Q: The target is the CRISPR-associated endoribonuclease Cas2 from Chloroflexota: MNRVIVTYDITDDKARKKISDCCLDYGLDRHQFSVFSGLLKPIHLRALAKALEPLTETGQVLIIQIAADDWEKRIEIGARP

The starting design is a 91-residue minibinder: MEDAELRRIARRNVEEAIEKLRRKRLRGRELREAYRRSKSDVYYDVREEFLEYFRENRGYGGYSEEELREFIPGRLSSYAREKARELMASQ

Predicted starting complex, target first:
Amino acid sequence: MNRVIVTYDITDDKARKKISDCCLDYGLDRHQFSVFSGLLKPIHLRALAKALEPLTETGQVLIIQIAADDWEKRIEIGARP
Amino acid sequence: MEDAELRRIARRNVEEAIEKLRRKRLRGRELREAYRRSKSDVYYDVREEFLEYFRENRGYGGYSEEELREFIPGRLSSYAREKARELMASQ
């Protein structure tokens, strides 16, 4: 089980809202405006990617898998949201 | 209604998952981290149980499976977090 980061740049407001709700409903947490992260088994990651696919007509979604020890080394700068 | 049923299923699955972890003697930070690792599995079970409930009661609401899947986003996580906050606050 790896940590994943989901980030997106989607112009359509309704699609963007659906993407954020879908990320939440797969157990991810919001990190920034259009950035989510969480722990996903491979089967759930594939299901999430499939659920997001039809919502990408006005932009792109990028999903990155991060090993746990690399995630722990992350640097967060700025005020919390 | 389907909203009330989703809420019931979500809250029950979350309660069962957290109580299972508590029976393993997990508390505080350890409990929160263990639940966080299981969250995607718990949410998956909620979705599948909700869809199965309506599949078994198909004529009851008149919805297709695709329409029910469009109903879930945002609601599942909201109801699940509601219950998790209740249980974690009681520590």
């Amino acid at each position: 089980m790896n940590r994943v980061i989901v980030t997106y740049d989607i112009t359509d407001d309704k699609a963007r809202k659906k993407i954020s709700d879908c990320c939440l409903d797969y157990g991810l947490d919001r990190h920034q405006f259009s950035v989510f992260s969480g722990l996903l088994k491979p089967i759930h990651l594939r299901a999430l990617a499939k659920a997001l696919e039809p919502l990408t007509e006005t932009g792109q979604v990028l999903i990155i898998q991060i090993a746990a020890d690399d995630w722990e080394k992350r640097i967060e700068i700025g005020a919390r949201p | 209604m389907e909203d009330a049923e989703l809420r019931r299923i979500a809250r029950r699955n979350v309660e069962e998952a957290i109580e299972k972890l508590r029976r393993k003697r997990l508390r505080g930070r350890e409990l929160r981290e263990a639940y966080r690792r299981s969250k995607s599995d718990v949410y998956y079970d909620v979705r599948e149980e909700f869809l199965e409930y309506f599949r078994e009661n198909r004529g009851y609401g008149g919805y297709s499976e695709e329409e029910l899947r469009e109903f879930i986003p945002g609601r599942l996580s909201s109801y699940a977090r509601e219950k998790a906050r209740e249980l974690m606050a009681s520590q």

How does it sit on the target?

A: All structures and outcomes here are computed predictions about the interface, not measurements. The binder's second helix supplies most of the contacts. R37 rests on target L39, while K39 hydrogen-bonds to the backbone of target G27 and forms a salt bridge with target D29. D41 pairs with target K41 and hydrogen-bonds to target H44, which binder S40 and Y44 also touch. Y43 lies over target D25 and G27, and R47 reaches target D25 and Y26.

Further along the binder, E70 in helix 3 pairs with target K18, and loop residue P73 meets target D21. G74 in the loop and S77 in helix 4 both hydrogen-bond to target D25. Each trial is compared with the parent, meaning the best design so far.

Q: Do the replacements R47I and R75K make this binder stickier to the target?

A: No, it is predicted to be far less sticky. In the parent, R47 hydrogen-bonds to the backbone of target D25 and leans on target Y26, while R75 in helix 4 only grazes target D25. The variant has no reliable placement. Isoleucine's side chain cannot hydrogen-bond, a plausible cause, though the two replacements are not separated.

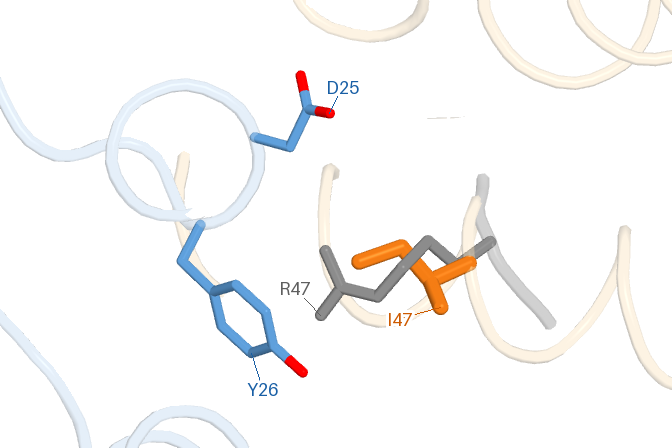
Binder R47I beside target D25 and Y26, with the old side chain gray, the new one orange and target residues blue. The close-ups each come from a single predicted structure, whose polar contacts are dashed; the description keeps to bonds found in a majority of the models.

Q: Relative to the parent, would S40A, R47Y and R75F be expected to raise or lower binding?

A: Lower it, most likely, and by a lot. Alanine removes a hydroxyl beside target H44, and aromatic rings replace two arginines near target D25. Losing positive charge by that acidic residue may matter, but the variant's position is too uncertain to show new contacts.

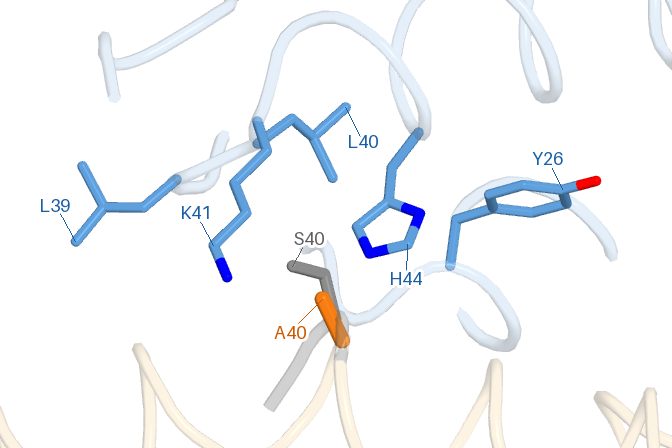
Binder S40A, laid onto the parent's pose, near target Y26, L40 and H44.

Q: Is the variant with Y43H and L76N expected to be worse at binding than the parent?

A: Yes, it is predicted to be much worse. Y43 covers target D25 and G27, and L76 in helix 4 brushes target D25. Histidine offers a smaller ring and asparagine is more polar than leucine, so packing may suffer. No dependable bound arrangement emerges to confirm that.

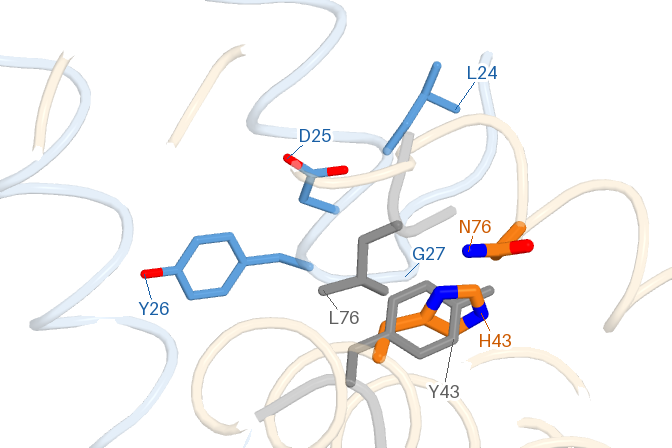
Binder Y43H and L76N with target L24, D25, Y26 and G27.

Q: Tell me whether D41S with G74K raises, lowers or preserves modelled binding.

A: It lowers predicted binding. S41 hydrogen-bonds to target K41, but the salt bridge and the bond to target H44 are gone. K74 only skims target D21 and D25, losing glycine's backbone hydrogen bond, and binder S77 no longer fits snugly against target D25. Either site could account for the decline.

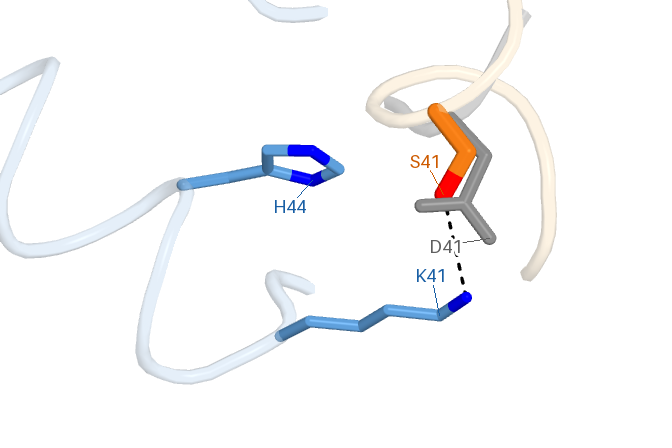
Binder D41S beside target K41 and H44.

Q: How do R36Q and S40G affect how well the binder recognises the target?

A: Predicted recognition improves, and this becomes the parent. Both sit in helix 2. R36 has no steady contact, whereas Q36 lightly touches target D29 and L39. G40 trades serine's packing against target H44 for glancing contacts with target Y26, L40 and H44. Dropping the side chain may let the helix settle more comfortably, but such faint contacts do not clearly explain the gain.

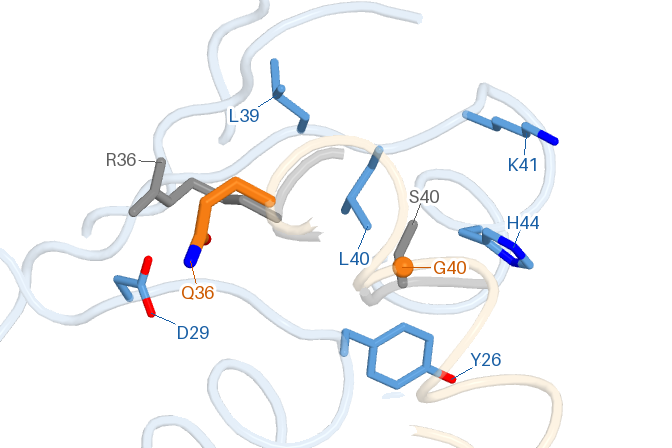
Binder S40G and R36Q near target Y26, D29, L39, L40 and H44.

Q: Do G40L and Y43W make the binder stickier?

A: No, it is predicted to be far less sticky. L40 makes only light contacts despite its size, and W43 keeps target D25 but loses target G27. Nearby, binder K39 loses its salt bridge to target D29, and binder D41 loses its packing against target K41 and its bond to target H44. The added bulk seems to disturb the seating of helix 2.

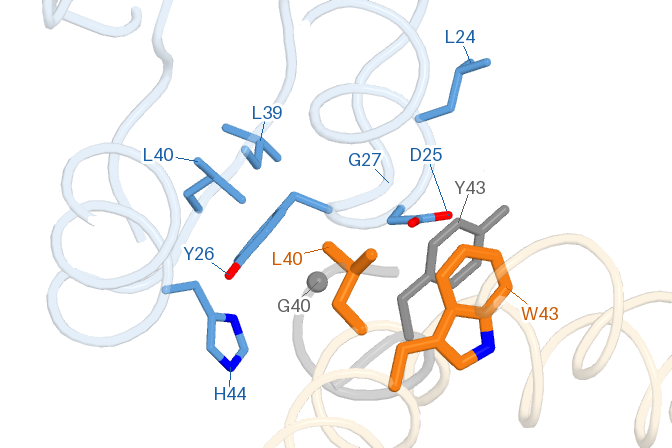
Binder Y43W and G40L with target D25, Y26, G27, L39 and H44.

Q: Would Y43T with R47K be expected to raise or lower binding?

A: Most likely lower it sharply. Threonine removes the ring lying over target D25 and G27. Lysine keeps the charge at binder position 47, but lacks arginine's flat, hydrogen-bonding tip, which may suit target D25 and Y26. The variant cannot be placed with confidence, so both explanations are inferences.

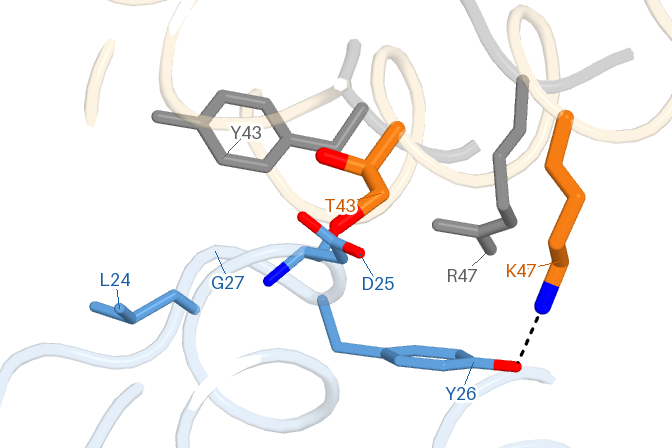
Binder Y43T and R47K beside target D25, Y26 and G27.

Q: Is the variant with K39E, D41S and Y44F predicted to be a worse binder than the parent?

A: Yes, far worse in the prediction, with no settled pose. K39E puts a negative charge where lysine pairs with target D29, and D41S removes the charge that pairs with target K41. Y44F keeps a ring at the position facing target H44. Losing both salt bridges is the likeliest explanation.

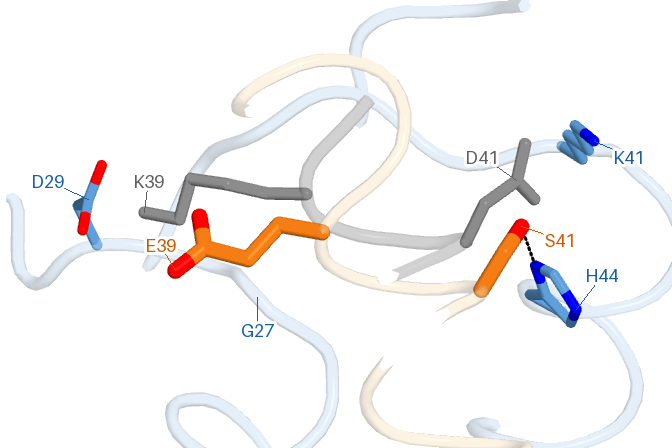
Binder D41S and K39E with target G27, D29, K41 and H44.

Q: Does combining R37Y, P73V and G74Y raise, lower or preserve predicted binding?

A: It greatly lowers modelled binding. In this parent, R37 grazes target M1 and L39, P73 rests against target D21, and G74 brushes that same residue. Proline and glycine favor distinctive backbone shapes, so replacing both could reshape the loop, though the new contacts cannot be read reliably.

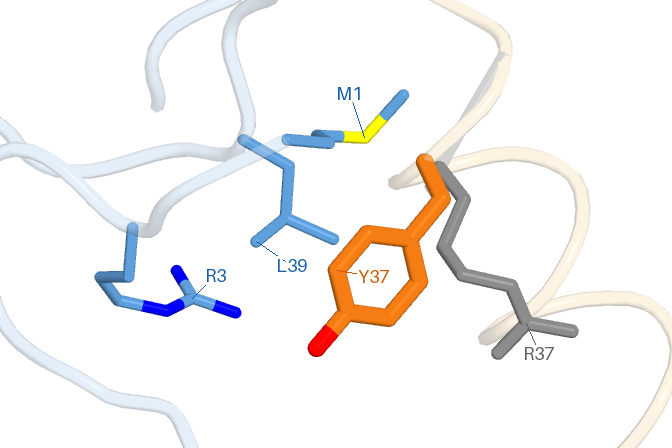
Binder R37Y, laid onto the parent's pose, near target M1, R3 and L39.

Q: Help me understand what Q36Y, Y43W, R47K and R81S do to recognition.

A: Recognition is predicted to suffer badly. The trial enlarges lightly engaged Q36, alters both Y43 and R47 beside target D25, and removes the parent's salt bridge between R81 in helix 4 and target D29. With no trustworthy placement, the loss cannot be assigned to any one replacement.

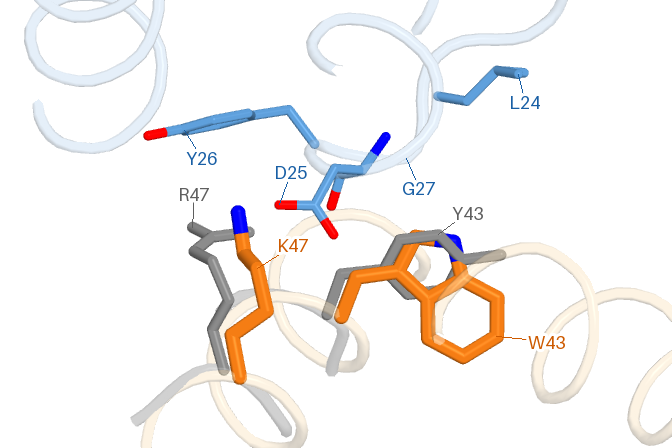
Binder Y43W and R47K, laid onto the parent's pose, by target D25, Y26 and G27.

Q: Do G40I and P73N make the binder stickier?

A: No, it is expected to be much less sticky, and its position becomes uncertain. Isoleucine adds a branched side chain where glycine sits close to target Y26, L40 and H44, so crowding is plausible, as with leucine. Asparagine also replaces the proline against target D21 and may contribute.

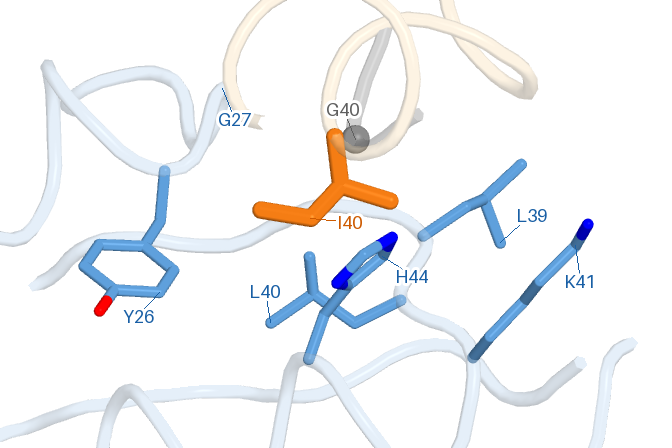
Binder G40I, laid onto the parent's pose, among target Y26, L39, L40 and H44.

Q: Relative to the parent, would K20E, G61A and P73S be expected to raise or lower binding?

A: Raise it, most likely, and all three carry forward. Binder positions 20, in helix 1, and 61, in a loop, make no steady target contact before or after. S73 exchanges proline's packing against target D21 for light contact with target D21 and D25. A small hydroxyl side chain could suit that acidic patch, but these contacts leave the gain unexplained.

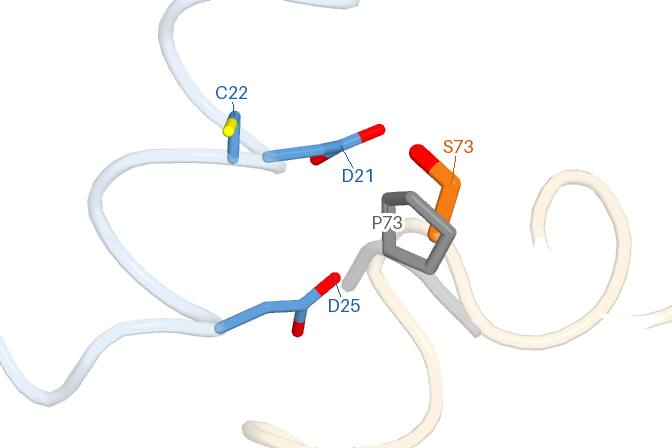
Binder P73S beside target D21, C22 and D25.

Q: Is the variant with R37Y, K39N, G40K and R47I expected to be worse at binding?

A: Yes, it is computed to be far worse. The parent's R37 lies against target L39, K39 holds target G27 and D29, and R47 holds target D25 and Y26. All three change, while a long lysine fills glycine's place. Lost polar bonds and crowding are both plausible, but no clear complex emerges to distinguish them.

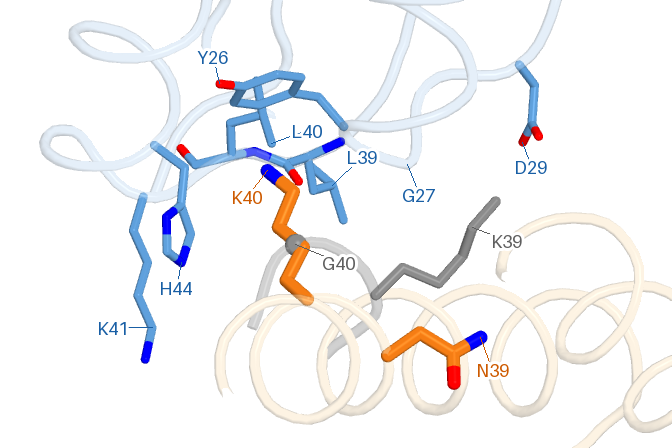
Binder G40K and K39N, laid onto the parent's pose, near target Y26, G27, D29 and H44.

Q: Tell me whether R37E, S73G and L76E together raise, lower or preserve modelled binding.

A: They lower predicted binding steeply, leaving no reliable pose. R37E reverses a charge beside target L39, and S73G removes the hydroxyl near target D21 and D25. L76E puts an acid where leucine brushes target D25, so repulsion is a reasonable guess.

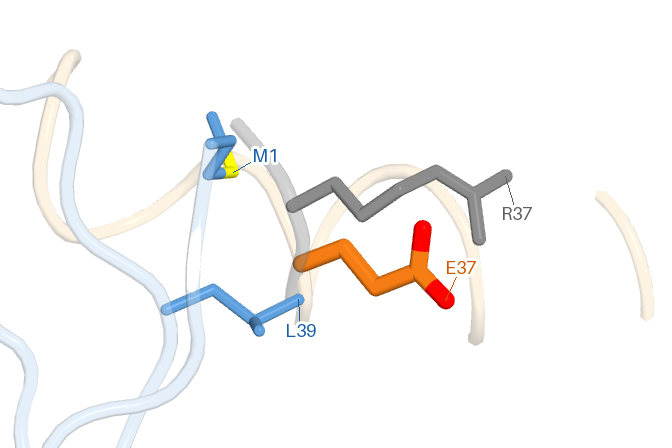
Binder R37E with target M1 and L39.

Q: What do Q36F, R47M, S73H and S77M do to recognition?

A: Predicted recognition suffers greatly, and the variant has no dependable placement. Methionine cannot reproduce the side-chain hydrogen bonds that binder R47 and S77 offer target D25. Phenylalanine and histidine also add rings at lightly touching positions, so the cause may be shared.

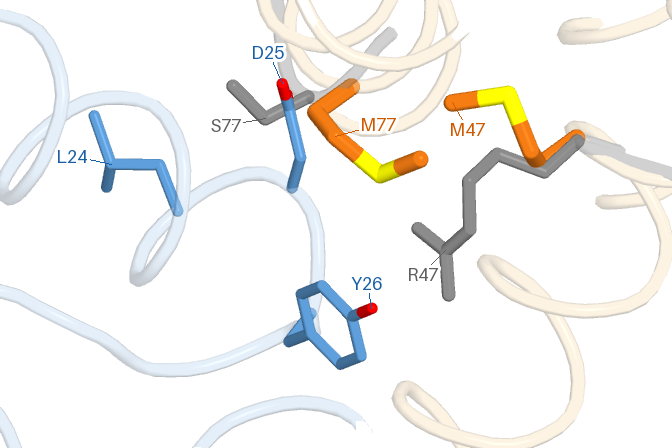
Binder S77M and R47M, laid onto the parent's pose, beside target L24, D25 and Y26.

Q: Do A17I, R37E, Y44A and R85Q make the binder stickier?

A: Yes, it is predicted to be stickier, making this the parent. E37 rests on target M1, whereas arginine rests on target L39. A44 keeps only a trace of tyrosine's contact with target H44, and binder L76 now sits firmly against target D25. Binder positions 17, in helix 1, and 85, in helix 4, have no steady target contact either way.

Trimming Y44 may allow a closer fit, but no replacement is isolated. R37E also appears in the trial with S73G and L76E, which suggests that the loss there depends on its companions.

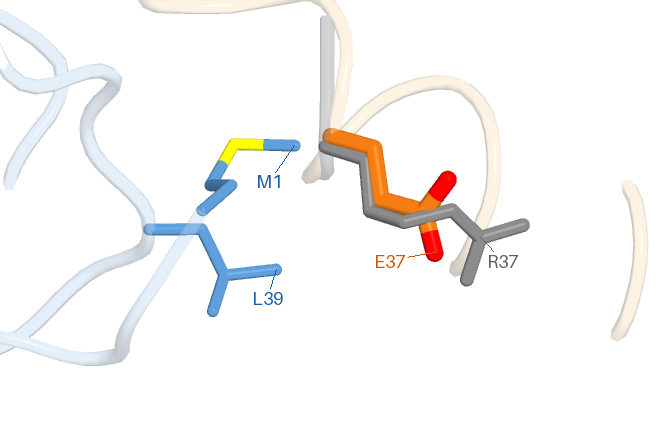
Binder R37E beside target M1 and L39.

Q: Would R81E with S90E be expected to raise or lower binding?

A: Lower it greatly, most likely. Both lie in helix 4. E81 loses arginine's salt bridge to target D29 and makes no steady contact, while binder position 90 has none before or after. Binder E37 gains contact with target L39, but the charge reversal near target D29 probably outweighs that.

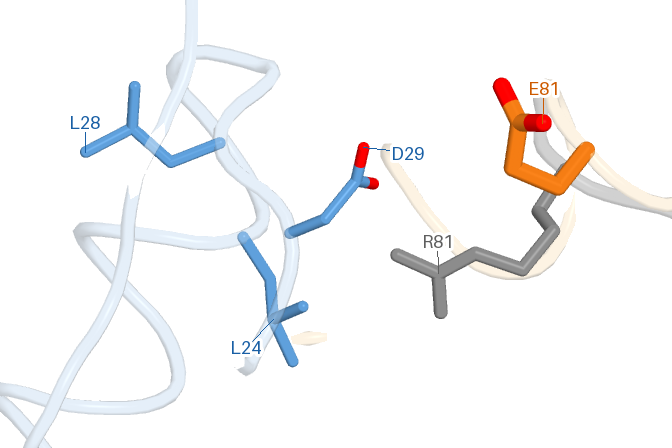
Binder R81E near target L24, L28 and D29.

Q: Which design is best overall?

A: The one carrying A17I, K20E, R36Q, R37E, S40G, Y44A, G61A, P73S and R85Q. It is predicted to bind far better than the start, with a confidently modelled interface: MEDAELRRIARRNVEEIIEELRRKRLRGRELREAYQESKGDVYADVREEFLEYFRENRGYAGYSEEELREFISGRLSSYAREKAQELMASQ

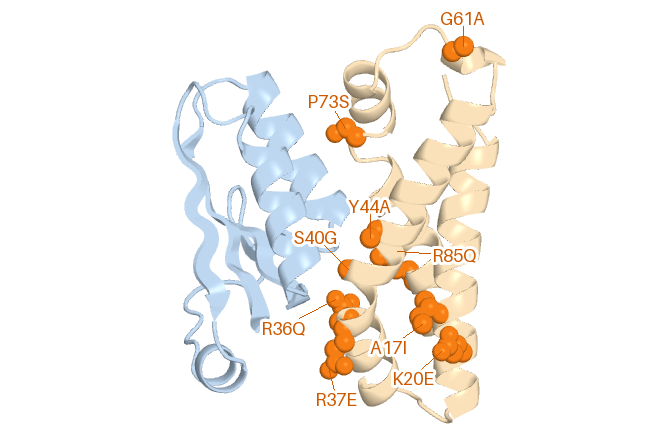
The final complex, with the target pale blue, the binder pale orange and side chains that differ from the start as orange spheres.

Q: What does this target want from a binder?

A: The predictions favor hydrogen bonds and close packing around target D25. Binder R47, G74 and S77 supply the bonds, L76 adds nonpolar contact, and the ring of Y43 covers target D25, Y26 and G27. Complementary charges surround them: binder K39 and R81 for target D29, binder D41 for target K41, and binder E70 for target K18. The best design also has glycine at position 40 and a serine at 73 that hydrogen-bonds to target D21, and it needs neither arginine at 37 nor a ring at 44.

The predictions disfavor bulk at binder positions 40 and 74, acids at 39, 76 and 81, and replacing D41, Y43, R47 or S77. Every trial combines replacements, so these individual preferences remain inferences.